# Designing a nanobody against muconolactone Delta-isomerase

Target, an archaeal muconolactone Delta-isomerase: MKFLILWSFKKIALTPDLVRAVLDMRAYAKRLKDDGKLEVHYHIVGRHGGAWILNVESNEELENLIAGMPVYNYAEYEIYPLTEMR

Starting nanobody, numbered sequentially along the chain: QVQLQESGGGLVQAGGSLRLSCAASGSISGFDFLGWYRQAPGKQRELVAVILEGEALYADSVKGRFTISRDNAKNTVYLQMDSLRPEDTAVYYCNAEHVSEESADYWGQGTQVTVSS

The two are predicted to dock like this:
């Protein structure tokens, strides 16, 4: 099952905790890529955020991977289920 | 291994400007974090401005007055400080981080900024 995740930061003060969470996203993304769960990821031009395509086996797995993002508490999320075009 | 050296601090009157420089002994193009912290006497070190994922972010206390930039050809990070206030008085530290399996956190020795009223 494939999902497009668009995420962007809330209006939030610059703090060391936010910076660490952003830096930790790279290791998280690498782990998910190595596990075959993150297919692609991009920075969204003109926004503080990203576009991720997740490949998961269930909605529960999807929720766990999103909630596991280091920036989870600092960001807003849009989730779009994907299927092949016919 | 990278060494960072700050310069450009000094004494300035309120409303004045300073430009801080952070010269690196090696390439900064591969760093994931480039930033400025400051520490006033008796206070904790606080984050002032960063370049993170290619974007500049600022503490609310300096937004609109300070500008962070980088020059990869000179391996230098800058902090342009305008409309300085006495509460900006602190030692300013440059910080850089390369996120890898053996990532290291690099700090300069600091440069004193003193803003008089």
């Amino acid at each position: 099952m494939k999902f497009l995740i668009l995420w962007s930061f809330k209006k939030i003060a610059l703090t060391p905790d936010l910076v660490r969470a952003v830096l930790d996203m790279r290791a998280y993304a690498k782990r998910l890529k190595d596990d075959g769960k993150l297919e692609v990821h991009y920075h969204i031009v003109g926004r503080h955020g990203g576009a991720w395509i997740l490949n998961v086996e269930s909605n529960e797995e999807l929720e766990n991977l999103i909630a596991g993002m280091p920036v989870y508490n600092y960001a807003e999320y849009e989730i779009y289920p994907l299927t092949e075009m016919r | 291994q990278v060494q960072l050296q700050e310069s450009g601090g000094g004494l300035v009157q309120a409303g004045g400007s300073l430009r801080l420089s952070c010269a690196a002994s090696g390439s900064i193009s591969g760093f994931d974090f480039l930033g400025w912290y400051r520490q006033a006497p008796g206070k904790q070190r606080e984050l002032v401005a960063v370049i993170l994922e290619g974007e500049a972010l600022y503490a609310d206390s300096v937004k609109g007055r300070f500008t962070i930039s980088r020059d990869n050809a000179k391996n230098t990070v800058y902090l342009q400080m305008d409309s300085l206030r006495p509460e900006d008085t602190a030692v300013y530290y440059c910080n850089a981080e390369h996120v890898s399996e053996e990532s290291a956190d690099y700090w300069g020795q600091g440069t004193q900024v003193t803003v008089s009223s």

All structures and binding changes here are computed predictions, not observations.

## 1. Positions 32, 33 and 57

Problem: Estimate whether Asp32→Thr + Phe33→Trp + Leu57→Val improves, impairs or maintains the nanobody's binding.

Solution: It likely impairs predicted binding. Neither sequence docks convincingly, so contacts cannot explain these CDR1 and CDR2 changes. The starting design remains the template.

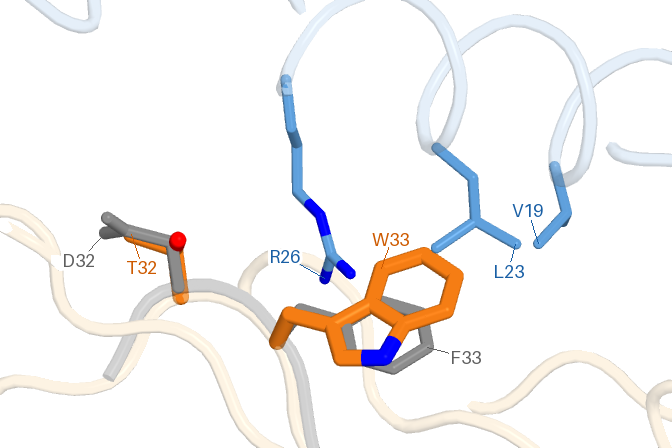
Phe33→Trp + Asp32→Thr near target Val19, Leu23 and Arg26, with old side chains gray, new ones orange and target residues blue. Throughout, dashed lines are the polar contacts of just the one model drawn; the description keeps to bonds found in a majority of the models.

## 2. Position 50

Problem: How does the Val50→Ala variant compare with the template in predicted affinity?

Solution: It outperforms the template and replaces it. A credible complex appears, with Ala50 in CDR2 against the target's loop residue Leu14. The smaller side chain may help this particular sequence settle into place.

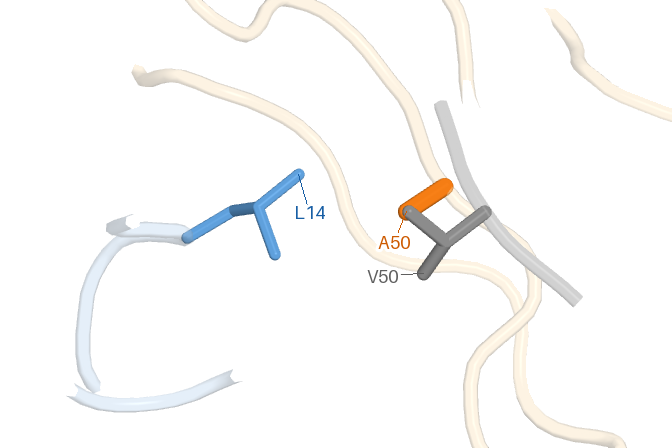
Val50→Ala beside target Leu14.

## 3. Positions 52, 57 and 59

Problem: Is the nanobody expected to bind better with Leu52→Tyr + Leu57→Gly + Ala59→Ser?

Solution: No, worse. In the template, Leu52 rests on the target's helical Val19, Val22 and Leu23, while Leu57 covers target Leu14 and Ala59 grazes it. The variant has no reliable placement. Tyrosine may crowd the hydrophobic helix face, and glycine leaves no side chain for packing.

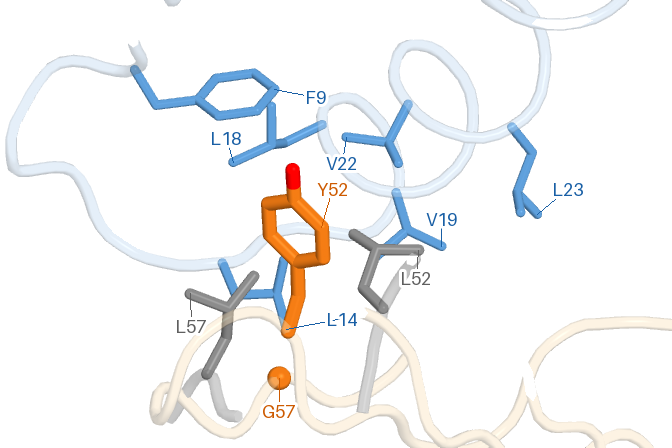
Leu52→Tyr + Leu57→Gly near target Leu14, Val19, Val22 and Leu23.

## 4. Positions 52, 53 and 57

Problem: Is the Leu52→Ile + Glu53→Tyr + Leu57→Phe variant predicted to be the better binder?

Solution: No, predicted worse. Alongside the two leucines' hydrophobic contacts, the template's Glu53 lies on target Val22 and forms a salt bridge with Arg26. This combination docks uncertainly, and no single change can be blamed.

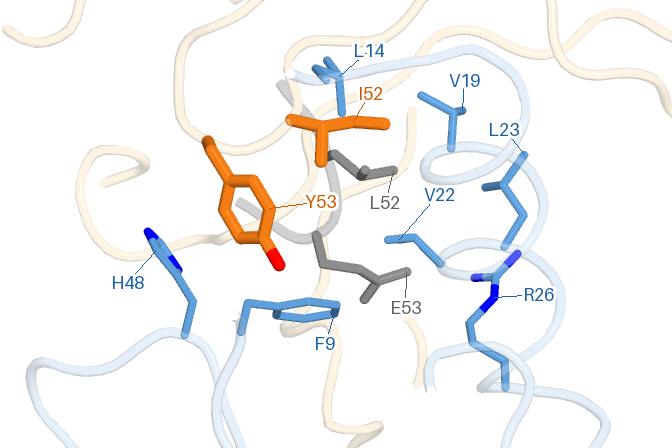
Leu52→Ile + Glu53→Tyr near target Val19, Val22, Leu23 and Arg26.

## 5. Positions 53, 55 and 97

Problem: Tighter or looser predicted binding after Glu53→Met + Glu55→Asp + Glu97→Thr?

Solution: Looser. The template's Glu53 and CDR3 Glu97 pair with target Arg26 and Arg20, while Glu55 hydrogen-bonds to target His48. Removing two charges and shortening the third side chain may cost too much at once, and no clear docking remains.

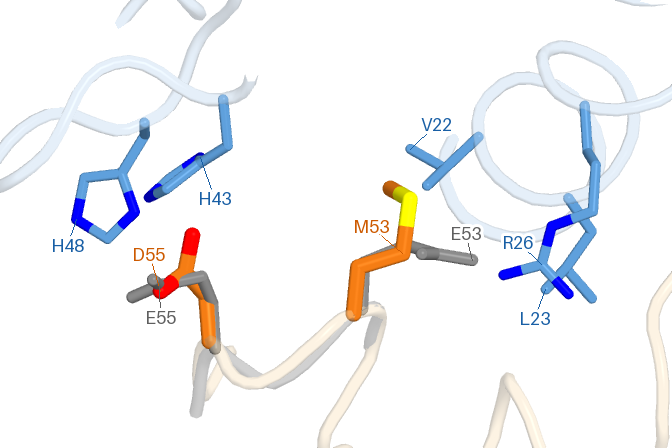
Glu53→Met + Glu55→Asp overlaid on the template's pose near target Arg26, His43 and His48.

## 6. Positions 33, 50 and 52

Problem: Would Phe33→Tyr + Ala50→Leu + Leu52→Arg be predicted to mature affinity?

Solution: No, it erodes predicted affinity, leaving the placement uncertain. The template's Phe33 and Leu52 share target Val19 and Leu23, and Ala50 meets Leu14. Adding bulk, a hydroxyl and a charge probably suits this greasy surface poorly.

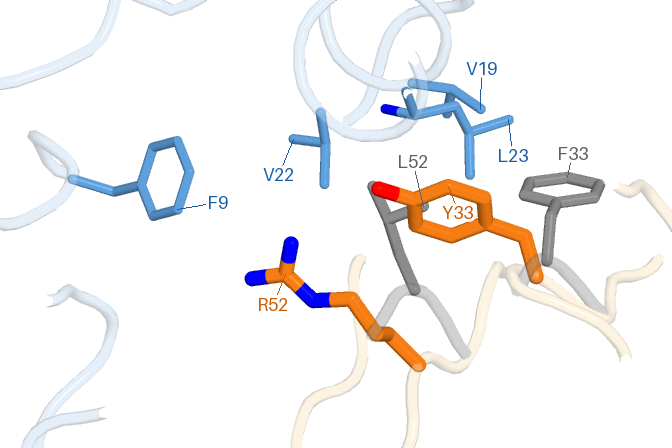
Leu52→Arg + Phe33→Tyr overlaid on the template's pose near target Val19, Val22 and Leu23.

## 7. Positions 32, 33 and 57

Problem: Estimate whether Asp32→Trp + Phe33→Tyr + Leu57→Met improves, impairs or maintains binding.

Solution: It likely impairs modelled binding. Tryptophan cannot reproduce Asp32's salt bridge to target Arg26, and the other changes alter side chains lying on target Val19, Leu23 and Leu14. Without a dependable complex, the cause stays open.

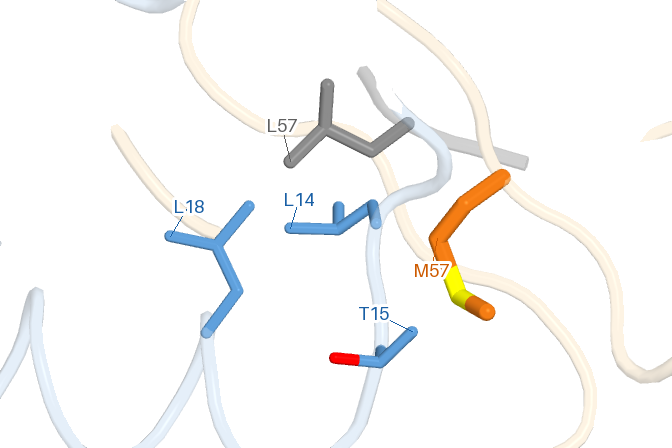
Leu57→Met near target Leu14, Thr15 and Leu18.

## 8. Positions 33, 55 and 99

Problem: How does Phe33→Asp + Glu55→Thr + Val99→Tyr compare with the template in predicted affinity?

Solution: It falls far short, with no convincing docking. The template's Phe33 and Val99 both contact target Leu23, an unwelcoming neighbor for aspartate's charge. Threonine may also be too short to reach target His48 as Glu55 does.

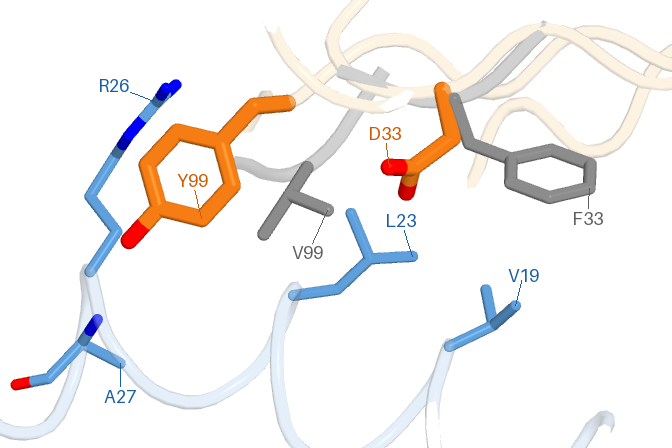
Phe33→Asp + Val99→Tyr overlaid on the template's pose near target Val19, Leu23 and Arg26.

## 9. Positions 33, 53 and 57

Problem: Is the nanobody expected to bind better with Phe33→Ser + Glu53→Tyr + Leu57→Phe?

Solution: Yes, better, and this becomes the template. Tyr53 trades the salt bridge for packing along target Val22, Leu23 and Arg26, plus a hydrogen bond to Leu23's backbone. Phe57 reaches beyond target Leu14 to Phe9 and His48, and the nanobody's Ala56 backbone now bonds to His48. Ser33 keeps only target Leu23, which Leu52 releases.

Variant 4 has the same Tyr53 and Phe57 but fares worse. Shrinking residue 33 may make room for them, although the variants also differ at 52.

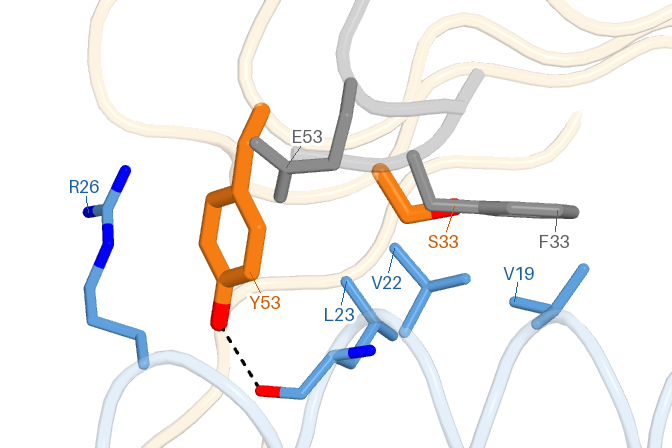
Glu53→Tyr + Phe33→Ser near target Val19, Val22, Leu23 and Arg26.

## 10. Positions 50, 52, 98 and 103

Problem: Is the Ala50→Val + Leu52→Ile + His98→Thr + Ser103→Arg variant predicted to be the better binder?

Solution: Yes, predicted better, so all four carry forward. Val50 presses on target Leu14, which alanine had come to merely brush, and Ile52 adds target Leu23 to Val19 and Val22. In CDR3, Arg103 gains a salt bridge with target Asp24, while position 98 still has no lasting contact. Valine's return suggests that the best size at 50 depends on its neighbors.

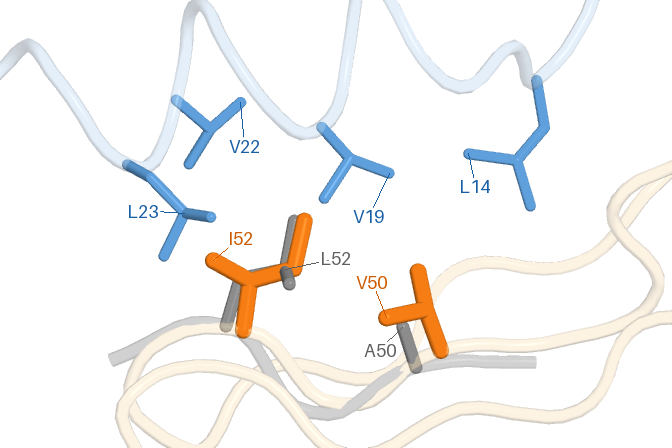
Leu52→Ile + Ala50→Val near target Leu14, Val19, Val22 and Leu23.

## 11. Position 32

Problem: Tighter or looser predicted binding after Asp32→Glu?

Solution: Neither, really, so the template stays. Either acid only skims target Leu23, suggesting that extra length offers little here. The nanobody's Glu55 loses its packing on target His43 without evident cost.

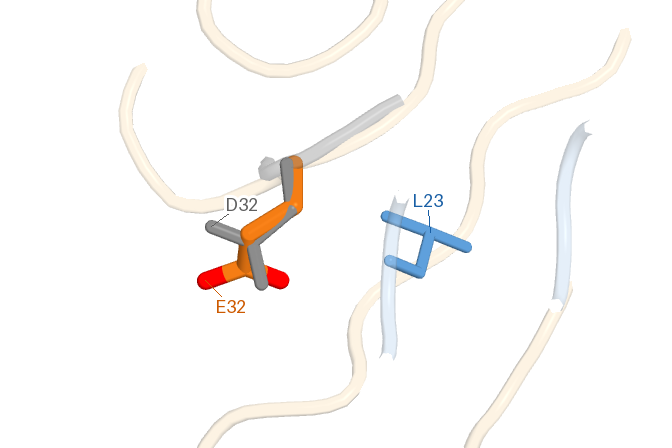
Asp32→Glu beside target Leu23.

## 12. Positions 31, 56 and 105

Problem: Would Phe31→Met + Ala56→Asn + Asp105→Glu be predicted to mature affinity?

Solution: Yes, it matures predicted affinity and becomes the template. Positions 31 and 105 have no stable target contact before or after, and 56 keeps its backbone bond to target His48. Tyr53 picks up target Val22 again, but the contacts do little to explain the gain.

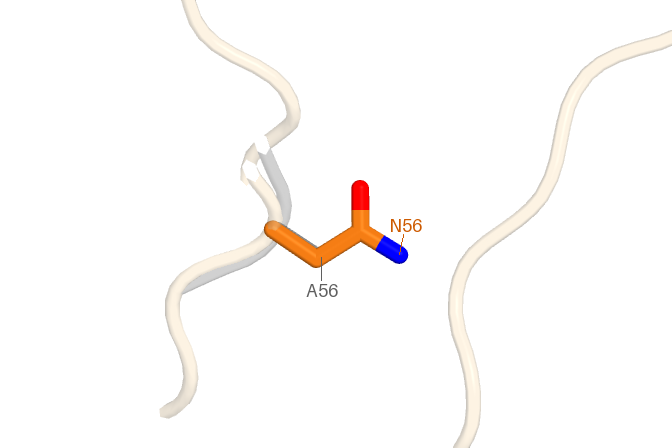
Ala56→Asn, with no target residue close enough to draw.

## 13. Positions 55, 56 and 58

Problem: Estimate whether Glu55→Val + Asn56→Asp + Tyr58→Phe improves, impairs or maintains binding.

Solution: It likely impairs predicted binding. Val55 still lies against target His43 and His48 but cannot make glutamate's hydrogen bond to His48, a plausible cause. Position 56 keeps its backbone bond, and 58 still just grazes target Leu14.

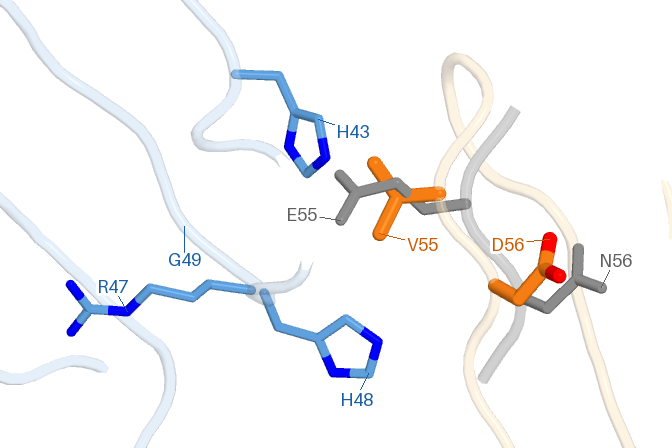
Glu55→Val + Asn56→Asp near target His43, Arg47 and His48.

## 14. Positions 52, 53 and 55

Problem: How does Ile52→Trp + Tyr53→Glu + Glu55→Tyr compare with the template in predicted affinity?

Solution: It falls far below, with no trustworthy placement. The template's Ile52 and Tyr53 cover the target helix, and Glu55 engages its two histidines. Large rings at 52 and 55 may not fit, while glutamate gives up Tyr53's broad packing.

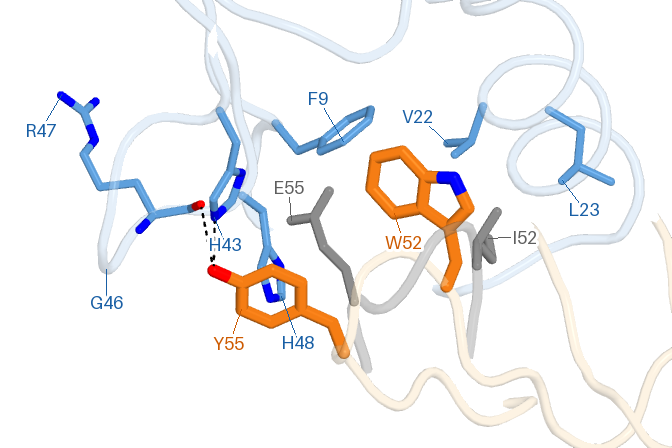
Glu55→Tyr + Ile52→Trp near target Val22, Leu23, His43 and His48.

## 15. Positions 33, 57, 58 and 59

Problem: Is the nanobody expected to bind better with Ser33→Leu + Phe57→Leu + Tyr58→Ile + Ala59→Gly?

Solution: No, worse, despite new contacts. Leu33 and Val50 reach target Val19, framework Leu47 meets target Pro16, and Glu55 hydrogen-bonds to target His43. Positions 58 and 59 remain marginal. However, Leu57 loses target Phe9, Asn56 its bond to His48, and Glu97 its packing on Leu23. These losses may outweigh the gains.

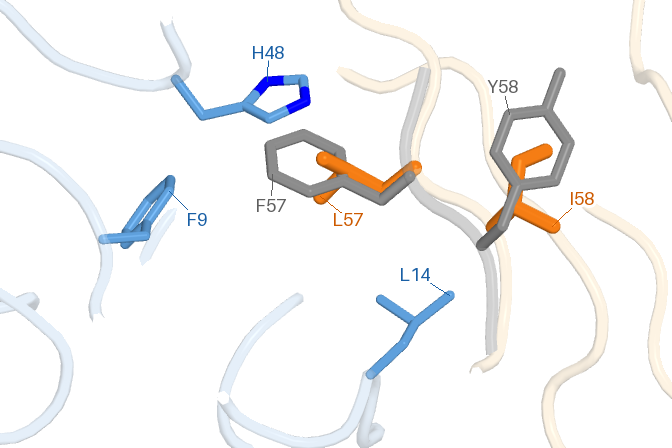
Phe57→Leu + Tyr58→Ile near target Phe9, Leu14 and His48.

## 16. Positions 32, 53, 55 and 57

Problem: Is the Asp32→Tyr + Tyr53→Glu + Glu55→Gln + Phe57→Leu variant predicted to be the better binder?

Solution: No, predicted far worse, with no settled complex. Asp32 is peripheral, but Tyr53 grips the target helix, and Glu55 and Phe57 both contact target His48. Removing both rings while neutralizing Glu55 probably disturbs too much.

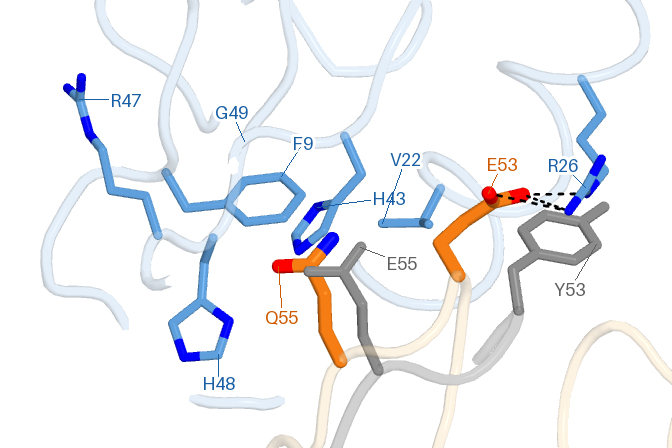
Glu55→Gln + Tyr53→Glu near target Val22, Arg26, His43 and His48.

## What the predictions favor

Variant 12 is best overall, predicted to bind far better than the start, with moderate confidence in its interface.

Final sequence: QVQLQESGGGLVQAGGSLRLSCAASGSISGMDSLGWYRQAPGKQRELVAVIIYGENFYADSVKGRFTISRDNAKNTVYLQMDSLRPEDTAVYYCNAETVSEERAEYWGQGTQVTVSS

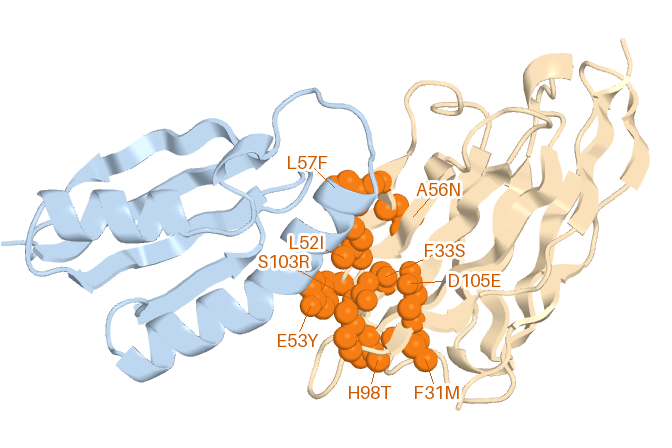
The final complex, with the target pale blue, the nanobody pale orange and side chains differing from the start as orange spheres.

The predictions favor an interface led by CDR2, though most changes come in groups, so individual roles are inferred. The target helix at Val19, Val22 and Leu23 suits an aliphatic side chain at nanobody position 52, tyrosine at 53 and a small serine at 33, supported by Glu97 and Val99. Target Leu14 takes nanobody Leu47, alanine or valine at 50, and Phe57, whose ring also reaches Phe9. Target His48 favors hydrogen bonds from Glu55 and the backbone at 56.

Salt bridges look less dependable: in the final model, nanobody Arg103 sits near the like-charged target Arg20 instead of pairing with Asp24. The predictions discourage large rings or charge at 52, bulk or charge at 33, replacing Glu55, and giving up Tyr53 and Phe57 once they fit.